# Changing an antibody Fv against a Chitinophaga response regulator receiver protein

## The starting design

The starting design was an antibody Fv set against strands and loops of a response regulator receiver protein from Chitinophaga.

Target: MQKPLLLLIKDTTREKIENEEILYATVEKHYTKIVLINDRNFIVRTSLRRFEKRLPPNLFIRIHKNYIVCLRHIRYVDTVVTMKNGEPLPISKEFKESFLSNFDII

Starting design: VH: EVQLQQSGPELVKPGASVKMSCKASGYTFTNYLVHWVKQKPGQGLEWIGFIYAKFDYIKYNEKFKGKATLTSDKSSSTAYMELSSLTSKDSAVYYCARHNIYYGKIDYWGQGTTLTVSS VL: DVLMTQTPLSLPVSLGDQASISCRSSQSLLDNDGISLLEWYLQKPGQSPKLLIYKASKRFSGVPDRFSGSGSGTDFTLKISRVEAEDLGVYYCFQFLFLPFTFGGGTKLEIK

Backbone model:
């Protein structure tokens, strides 16, 4: 059962983040950067692969070795995945088939 | 301070090409999209396209495909727009503008580059 | 393309008046979170556009609180509660949801 996150924001204080607030997550050096829909982001000392395992698989999908996106917050898809903030993110060939399988394509 | 510094005015003859620049400072250039917008004298604004330097991803308004070419140079934090086969209809002020992906808005604009195509 | 229709084209006012500018889109600008992706800009003579309002109603940093945006979906309004000389210029709405992104035709705010 997937749970909300508690993310460290300062010293010992953690903030509760609902999974649906997450726009996408990405690699930043030895950290994972979590970008939210509410104009905030966090840096967490974990790998993207480890972070992925904490997310609901029905809401989040890997599109690239460096990107996990929230399916709910995709605006449109062509050669890239454009998120609701307008940011185009790359889909690698390795992940493209799995990504597209999450949609009923007409 | 976020700043977009555009190249100076251009006076060119019909049929020529021109390449104008937009130098970014005060932020990490590759983390933001740069939009280009046209404004003819006494008229409104028209979206040309954007470039995302992080992935060299470019999107054009169909009306400007073949007319405008967007490029960037990551090392100088500069976006470029080249306009080809110039006519008097291309005389306008051209703006670059930053897309703040963290807030989902276009927040800062360059000062504009005036292009005059003489007959 | 999404058509953005602004009214009026010209709005003469006296300083201190309230001003109201309308923008209508040919398609709903709501995303599936209920956020309208509409922006308002002011372009003063000889200057580049400056962002006033984003997401239909949120004031950009440094914008005076006499500016307010309202509306959702297809109908949007920018209000200025007390017009000052520095508010004169051309106001544009801009939709930021559908490609190609499109601007309204502009509304010139000018002194009577």
């Amino acid at each position: 059962m997937q749970k909300p996150l508690l993310l460290l924001i300062k010293d010992t204080t953690r903030e509760k983040i609902e999974n649906e607030e997450i726009l996408y997550a990405t690699v930043e050096k030895h950290y994972t950067k979590i970008v939210l829909i509410n104009d905030r982001n966090f840096i967490v000392r974990t790998s993207l692969r480890r972070f992925e395992k904490r997310l609901p698989p029905n809401l989040f999908i890997r599109i690239h070795k460096n990107y996990i996106v929230c399916l709910r917050h995709i605006r449109y898809v062509d050669t890239v995945v454009t998120m609701k903030n307008g940011e185009p993110l790359p889909i690698s060939k390795e992940f493209k088939e799995s990504f597209l399988s999450n949609f009923d394509i007409i | 301070e976020v700043q977009l510094q555009q190249s100076g005015p251009e006076l060119v003859k019909p049929g020529a090409s021109v390449k104008m620049s937009c130098k970014a400072s005060g932020y990490t250039f590759t983390n933001y999209l740069v939009h280009w917008v046209k404004q003819k004298p006494g008229q409104g604004l028209e979206w040309i396209g954007f470039i995302y330097a992080k992935f060299d991803y470019i999107k054009y308004n169909e009306k400007f495909k073949g007319k405008a070419t967007l490029t960037s140079d990551k090392s100088s934090s500069t976006a470029y727009m080249e306009l080809s086969s110039l006519t008097s209809k291309d005389s306008a002020v051209y703006y670059c503008a930053r897309h703040n992906i963290y807030y989902g808005k276009i927040d800062y604009w360059g000062q504009g580059t005036t292009l005059t195509v003489s007959s | 393309d999404v058509l953005m229709t602004q009214t009026p084209l010209s709005l003469p006012v006296s300083l201190g008046d309230q001003a109201s500018i309308s923008c209508r889109s040919s398609q709903s600008l709501l995303d599936n979170d209920g956020i309208s992706l509409l922006e308002w800009y002011l372009q003063k003579p000889g200057q580049s556009p400056k962002l006033l309002i984003y997401k239909a109603s949120k004031r950009f940093s440094g914008v005076p609180d006499r500016f307010s945006g309202s509306g959702s979906g297809t109908d949007f309004t920018l209000k200025i509660s007390r017009v000052e000389a520095e508010d004169l210029g051309v106001y544009y709405c801009f939709q930021f949801l559908f490609l190609p992104f499109t601007f309204g035709g502009g509304t010139k705010l000018e002194i009577k």

Numbering is sequential along each chain. Binder residues carry VH or VL, and all others belong to the target. Every structure and effect described here is a structural model's prediction, plausible but unverified.

CDR-H1 and CDR-H2 gathered around Pro88, with CDR-H2 also reaching Tyr67, Asp78 and Pro90. CDR-H3 ran along Asn85 to Glu87 and touched Asp39. CDR-L1 met Lys84, while CDR-L3 lay against Arg75 and Tyr76. Each step changed the template, meaning the best design so far.

## Step 1: VH K105R

Compared with the template, VH K105R showed a loss of predicted affinity. VH Lys105 in CDR-H3 had no steady target contact, and the arginine variant could not be placed reliably. The charge was conserved, and the contacts offered no explanation.

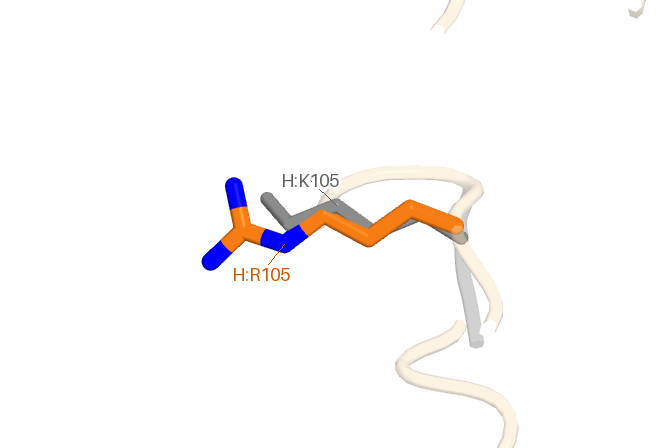
VH K105R, with no target residue close enough to draw; close-ups show old side chains in gray, new ones in orange and target residues in blue. Each close-up shows one of several predicted models, with close polar atoms joined by dashes; only those that persist from model to model count as bonds in the text.

## Step 2: VH F55Y and VL F101Y

VH F55Y with VL F101Y weakened predicted binding. VH Phe55 had rested against Tyr67 and Pro90, whereas VL Phe101 had no lasting contact. Each ring gained a hydroxyl and the pose became uncertain, but neither change could be blamed alone.

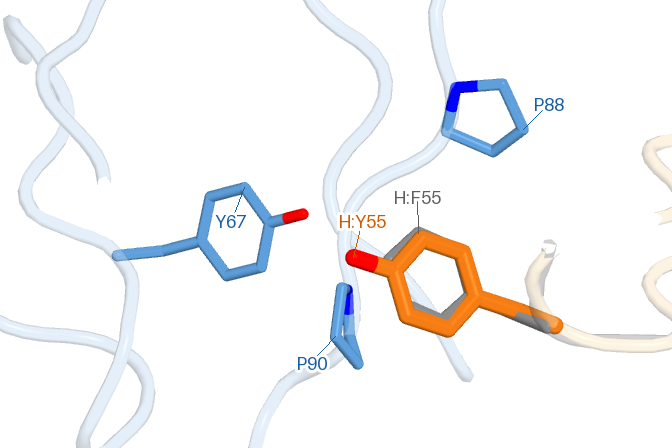
VH F55Y near Tyr67, Pro88 and Pro90, overlaid on the earlier pose.

## Step 3: VH Y57D and VH Y103G

After VH Y57D and VH Y103G, predicted affinity fell. VH Tyr57 had hydrogen-bonded to Asp78 and covered Val80 and Pro88, while VH Tyr103 had leaned on Asp39. No dependable pose emerged. Losing either ring, or placing a carboxylate near Asp78, may have been responsible.

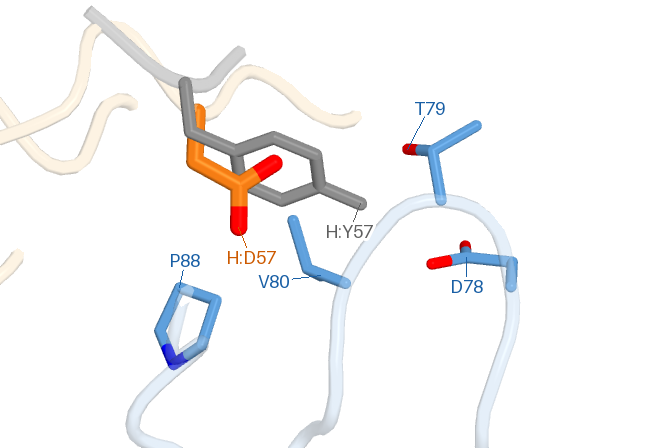
VH Y57D near Asp78, Val80 and Pro88, overlaid on the earlier pose.

## Step 4: VL F96Y

The predicted effect of VL F96Y was a decrease in binding. VL Phe96 in CDR-L3 had only grazed Arg75, too little contact to explain why the tyrosine variant failed to settle into a clear pose.

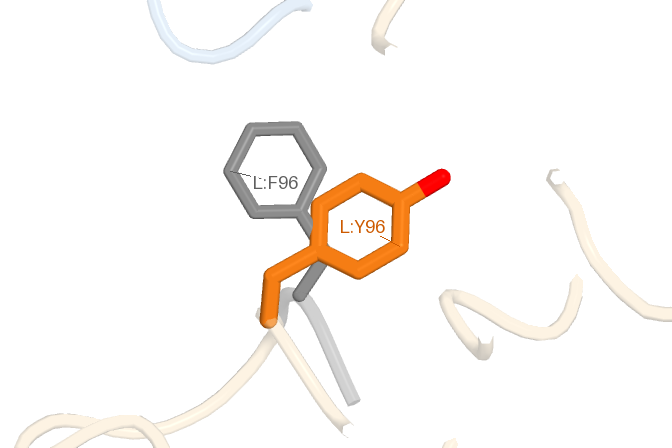
VL F96Y, with no target residue close enough to draw.

## Step 5: VH Y103F

Relative to the template, VH Y103F lost predicted affinity. VH Tyr103 had lain against Asp39, and without its hydroxyl the pose was unreliable. A polar tip may suit this acidic neighbor, although no hydrogen bond had been seen there.

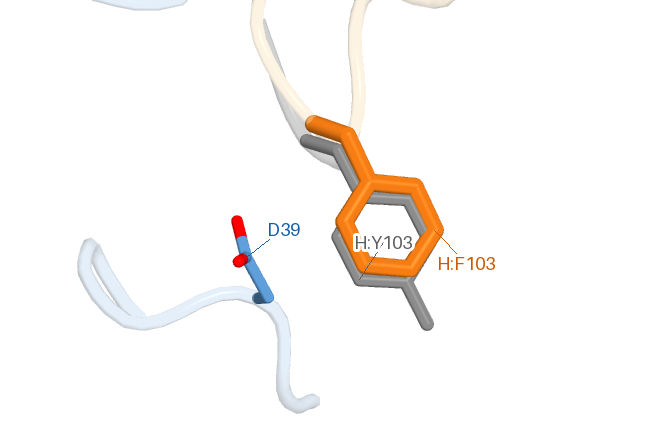
VH Y103F beside Asp39.

## Step 6: VH F50G

VH F50G weakened modelled binding and left the pose in doubt. VH Phe50 had merely brushed Pro88, so its ring may have mattered more for supporting CDR-H2 than for touching the target.

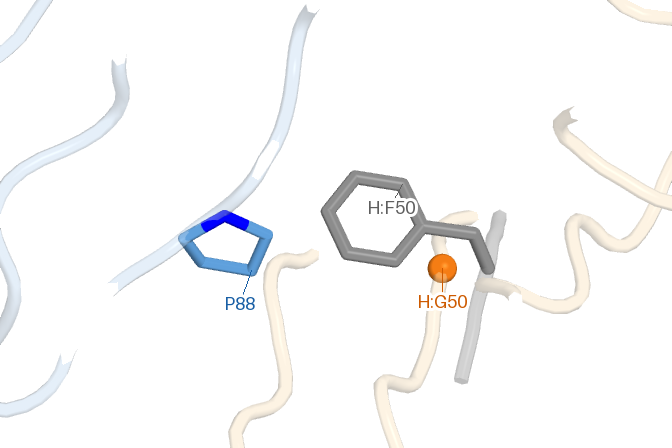
VH F50G beside Pro88.

## Step 7: VH Y52L

After VH Y52L, the binder had lower predicted affinity. VH Tyr52 had packed against Glu87 and Pro88 and hydrogen-bonded to Glu87. Leucine, which gave no trustworthy pose, offers neither a flat ring nor a hydroxyl, and either could have mattered.

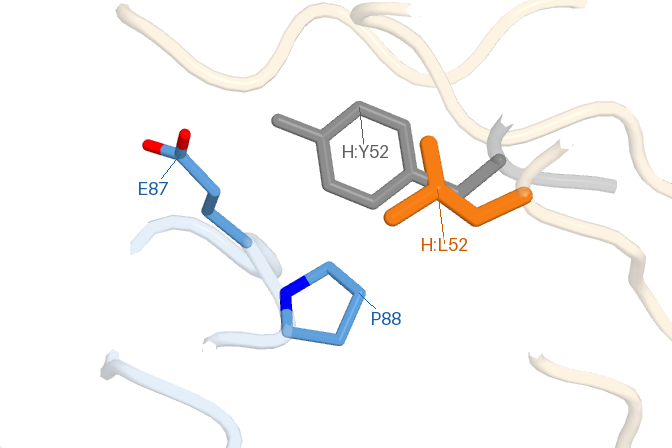
VH Y52L beside Glu87 and Pro88.

## Step 8: VL L37E

The computed effect of VL L37E was an increase in binding. VL Leu37 in CDR-L1 had scarcely reached Arg75, whereas glutamate packed against it and formed a salt bridge. Pairing opposite charges probably explained the gain, and this variant became the template.

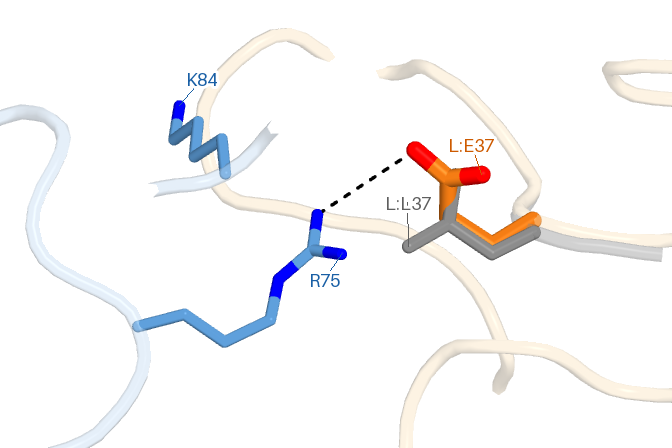
VL L37E near Arg75 and Lys84.

## Step 9: VH H99N and VL D33W

Against the template, VH H99N with VL D33W showed a large loss of predicted affinity. VH His99 had hydrogen-bonded to the Asn85 backbone and touched Gly86. VL Asp33 had formed salt bridges with Arg72 and Lys84, which bulky, neutral tryptophan cannot make. The pose was unresolved, and each change's share remained unknown.

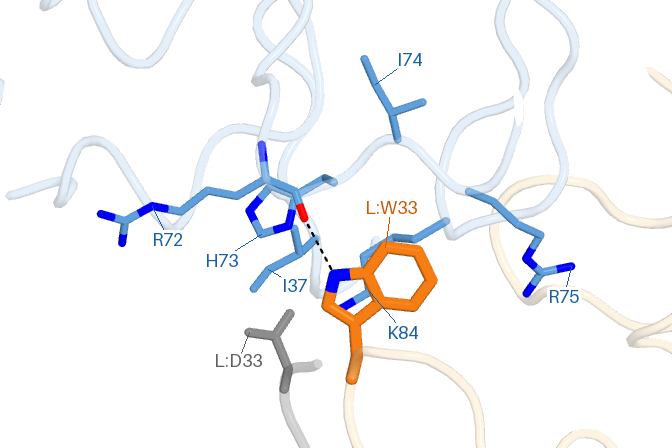
VL D33W near Arg72, Arg75 and Lys84.

## Step 10: VH I101F and VL F98H

VH I101F with VL F98H strengthened predicted binding. VH Phe101 kept isoleucine's backbone hydrogen bond to Asn85 and extended the packing from Glu87 alone to the whole stretch from Asn85 to Pro88. VL position 98 only skimmed Tyr76, before and after.

Elsewhere, VH Tyr57 settled against Asp78, VH Tyr52 left Glu87, and VL Lys55 lost its salt bridge to Asp39. The broader packing was a plausible cause of the gain, though the changes were not separated. Both were carried forward.

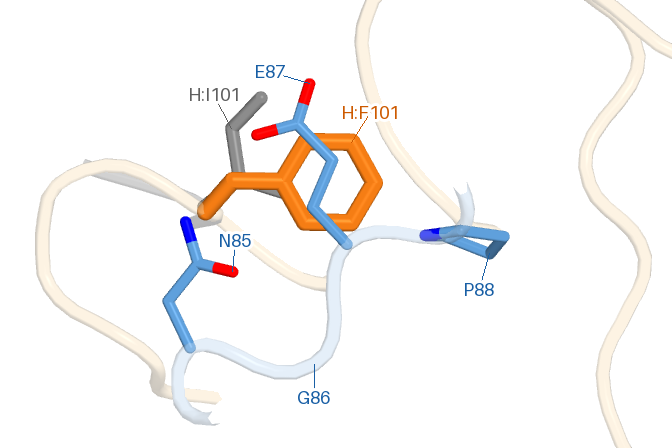
VH I101F along Asn85, Gly86, Glu87 and Pro88.

## Step 11: VH G104I

After VH G104I, predicted affinity dropped. Isoleucine pressed against Asn85, which glycine had hardly touched, and VH Tyr52 regained Glu87. However, VH Phe101 lost its backbone hydrogen bond to Asn85, and VH Tyr57 stopped packing against Asp78. The branched side chain may have displaced CDR-H3.

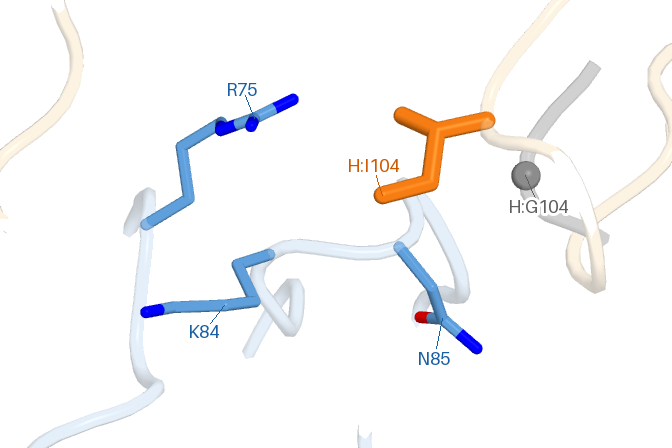
VH G104I near Arg75, Lys84 and Asn85.

## Step 12: VH Y57L

The predicted effect of VH Y57L was a large decrease in binding. Leucine still covered Val80 and Pro88 but lost the hydrogen bond and packing with Asp78. Added contacts from VH Phe50 to Pro88 and VH Tyr52 to Glu87 did not compensate, suggesting that this position needed tyrosine's reach and hydroxyl.

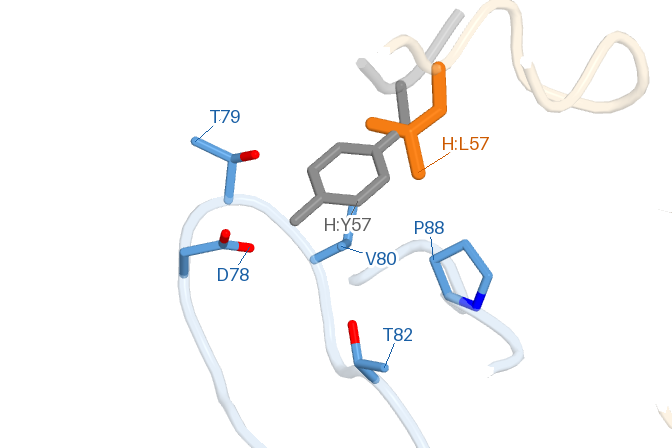
VH Y57L near Asp78, Val80 and Pro88.

## Step 13: VH Y52F and VH F101L

Compared with the template, VH Y52F with VH F101L had reduced predicted affinity. VH Phe52 kept Pro88 and added Glu87. VH Leu101 retained the backbone bond to Asn85 but packed only against Glu87. That smaller footprint may have caused the loss, although VH Y52F could have contributed.

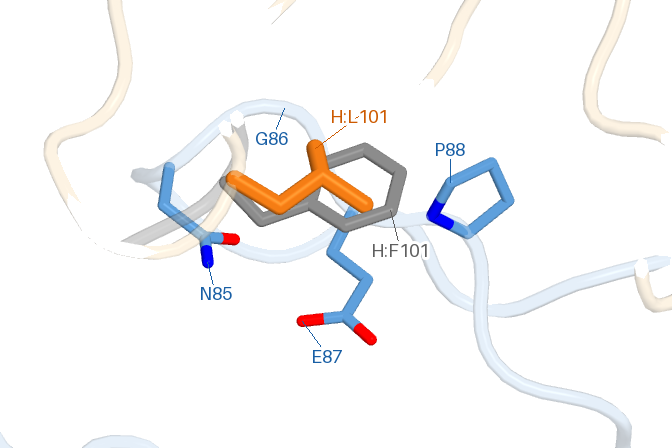
VH F101L along Asn85, Gly86, Glu87 and Pro88.

## Step 14: VH F101H

VH F101H weakened computed binding. Histidine kept the backbone bond to Asn85 and added a hydrogen bond to Glu87, but no longer covered Gly86 or Pro88. VH Tyr52 returned to Glu87, and VH Tyr57 lost its packing with Asp78. Broad nonpolar coverage appeared to be worth more here than added hydrogen bonding.

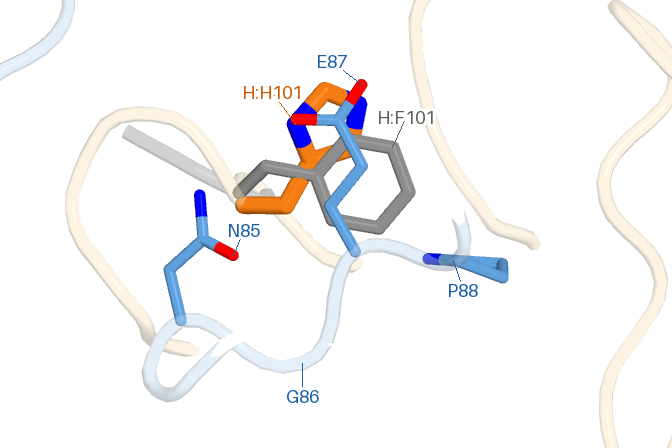
VH F101H along Asn85, Gly86, Glu87 and Pro88.

## Step 15: VH Y102S

After VH Y102S, predicted affinity rose. In the template, VH Tyr102 had made only glancing contact with Asp39. Serine hydrogen-bonded to it, and neighboring VH Tyr103 gained a hydrogen bond to the Asn38 backbone. The shorter side chain probably let the loop fit more closely, and this variant became the template.

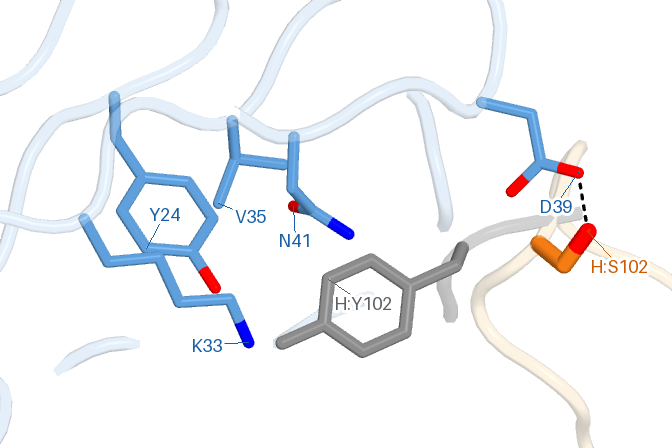
VH Y102S near Lys33, Val35 and Asp39.

## Step 16: VH F55L

For VH F55L, predicted binding was about the same. Leucine kept Pro90 and traded Tyr67 for Pro88 and Leu89, while VL Asp31 gained a salt bridge to Lys84. One nonpolar contact apparently substituted for another, and the template was retained.

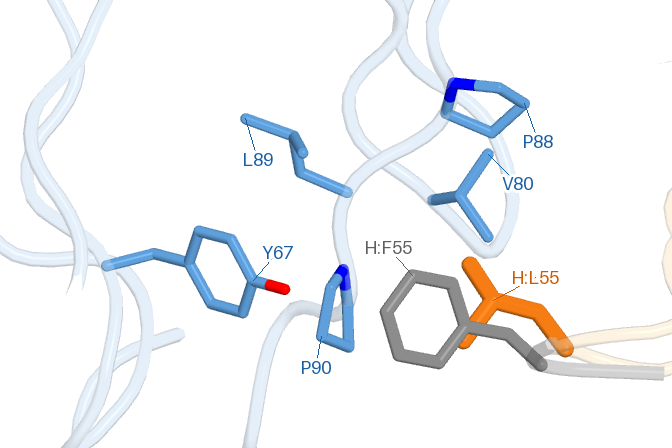
VH F55L near Tyr67, Pro88, Leu89 and Pro90.

## Step 17: VH F55I

Relative to the template, VH F55I showed essentially no change in predicted affinity. Isoleucine also left Tyr67, resting against Pro88 and Pro90. The patch seemed to accept several hydrophobic shapes, and VH Phe55 stayed.

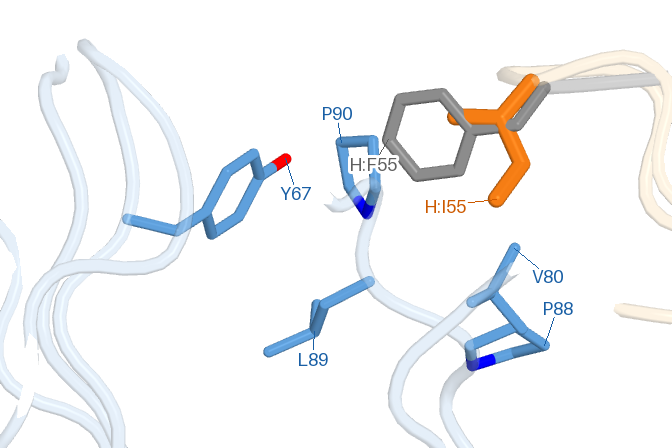
VH F55I near Tyr67, Pro88 and Pro90.

## Step 18: VL E37L

VL E37L greatly weakened predicted binding. Restoring leucine removed the salt bridge and nearly all contact with Arg75. VH Ser102 also lost its bond to Asp39, and VH Tyr103 let go of Asn38, suggesting that the charge pair helped hold the wider interface in place.

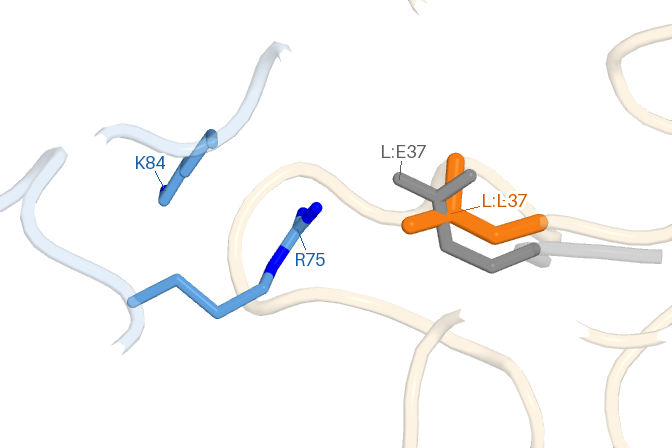
VL E37L near Arg75 and Lys84.

## The final design

The best design came from step 15 and carried VH I101F, VH Y102S, VL L37E and VL F98H. It was predicted to bind far better than the start, with moderate confidence in its interface.

Final design: VH: EVQLQQSGPELVKPGASVKMSCKASGYTFTNYLVHWVKQKPGQGLEWIGFIYAKFDYIKYNEKFKGKATLTSDKSSSTAYMELSSLTSKDSAVYYCARHNFSYGKIDYWGQGTTLTVSS VL: DVLMTQTPLSLPVSLGDQASISCRSSQSLLDNDGISELEWYLQKPGQSPKLLIYKASKRFSGVPDRFSGSGSGTDFTLKISRVEAEDLGVYYCFQFLHLPFTFGGGTKLEIK

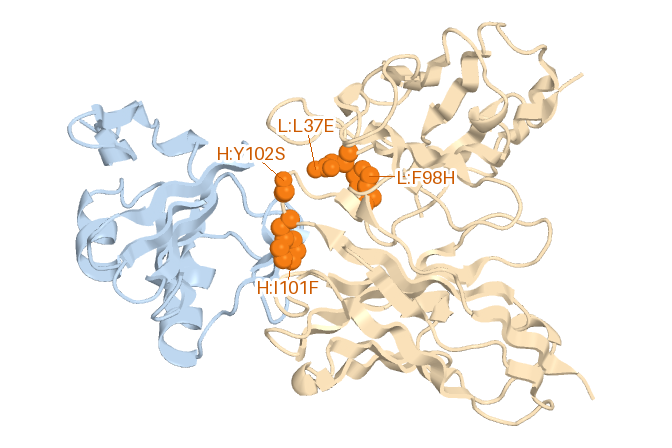
The final complex, with the target pale blue, the binder pale orange and the changed side chains as orange spheres.

## What this target wants

The predictions favored acidic CDR-L1 residues facing the target's basic patch. VL Glu37 against Arg75 had the clearest support, and VL Asp31 and VL Asp33 also formed salt bridges there.

Along Asn85 to Pro88, they favored a broad nonpolar ring at VH 101, with its backbone bond to Asn85 intact. Around Pro88 they favored keeping VH Phe50, VH Tyr52 and especially VH Tyr57, whose link to Asp78 was joined by a salt bridge from VH Lys59. Near Asn38 and Asp39, they preferred hydroxyls, as serine at VH 102 and tyrosine at VH 103. VH 55 accepted phenylalanine, leucine or isoleucine.

The predictions argued against leucine at VL 37, VH 52 or VH 57, histidine at VH 101, and bulk at VH 104. Even conservative changes with little target contact, at VH 105 and VL 96, lowered predicted affinity.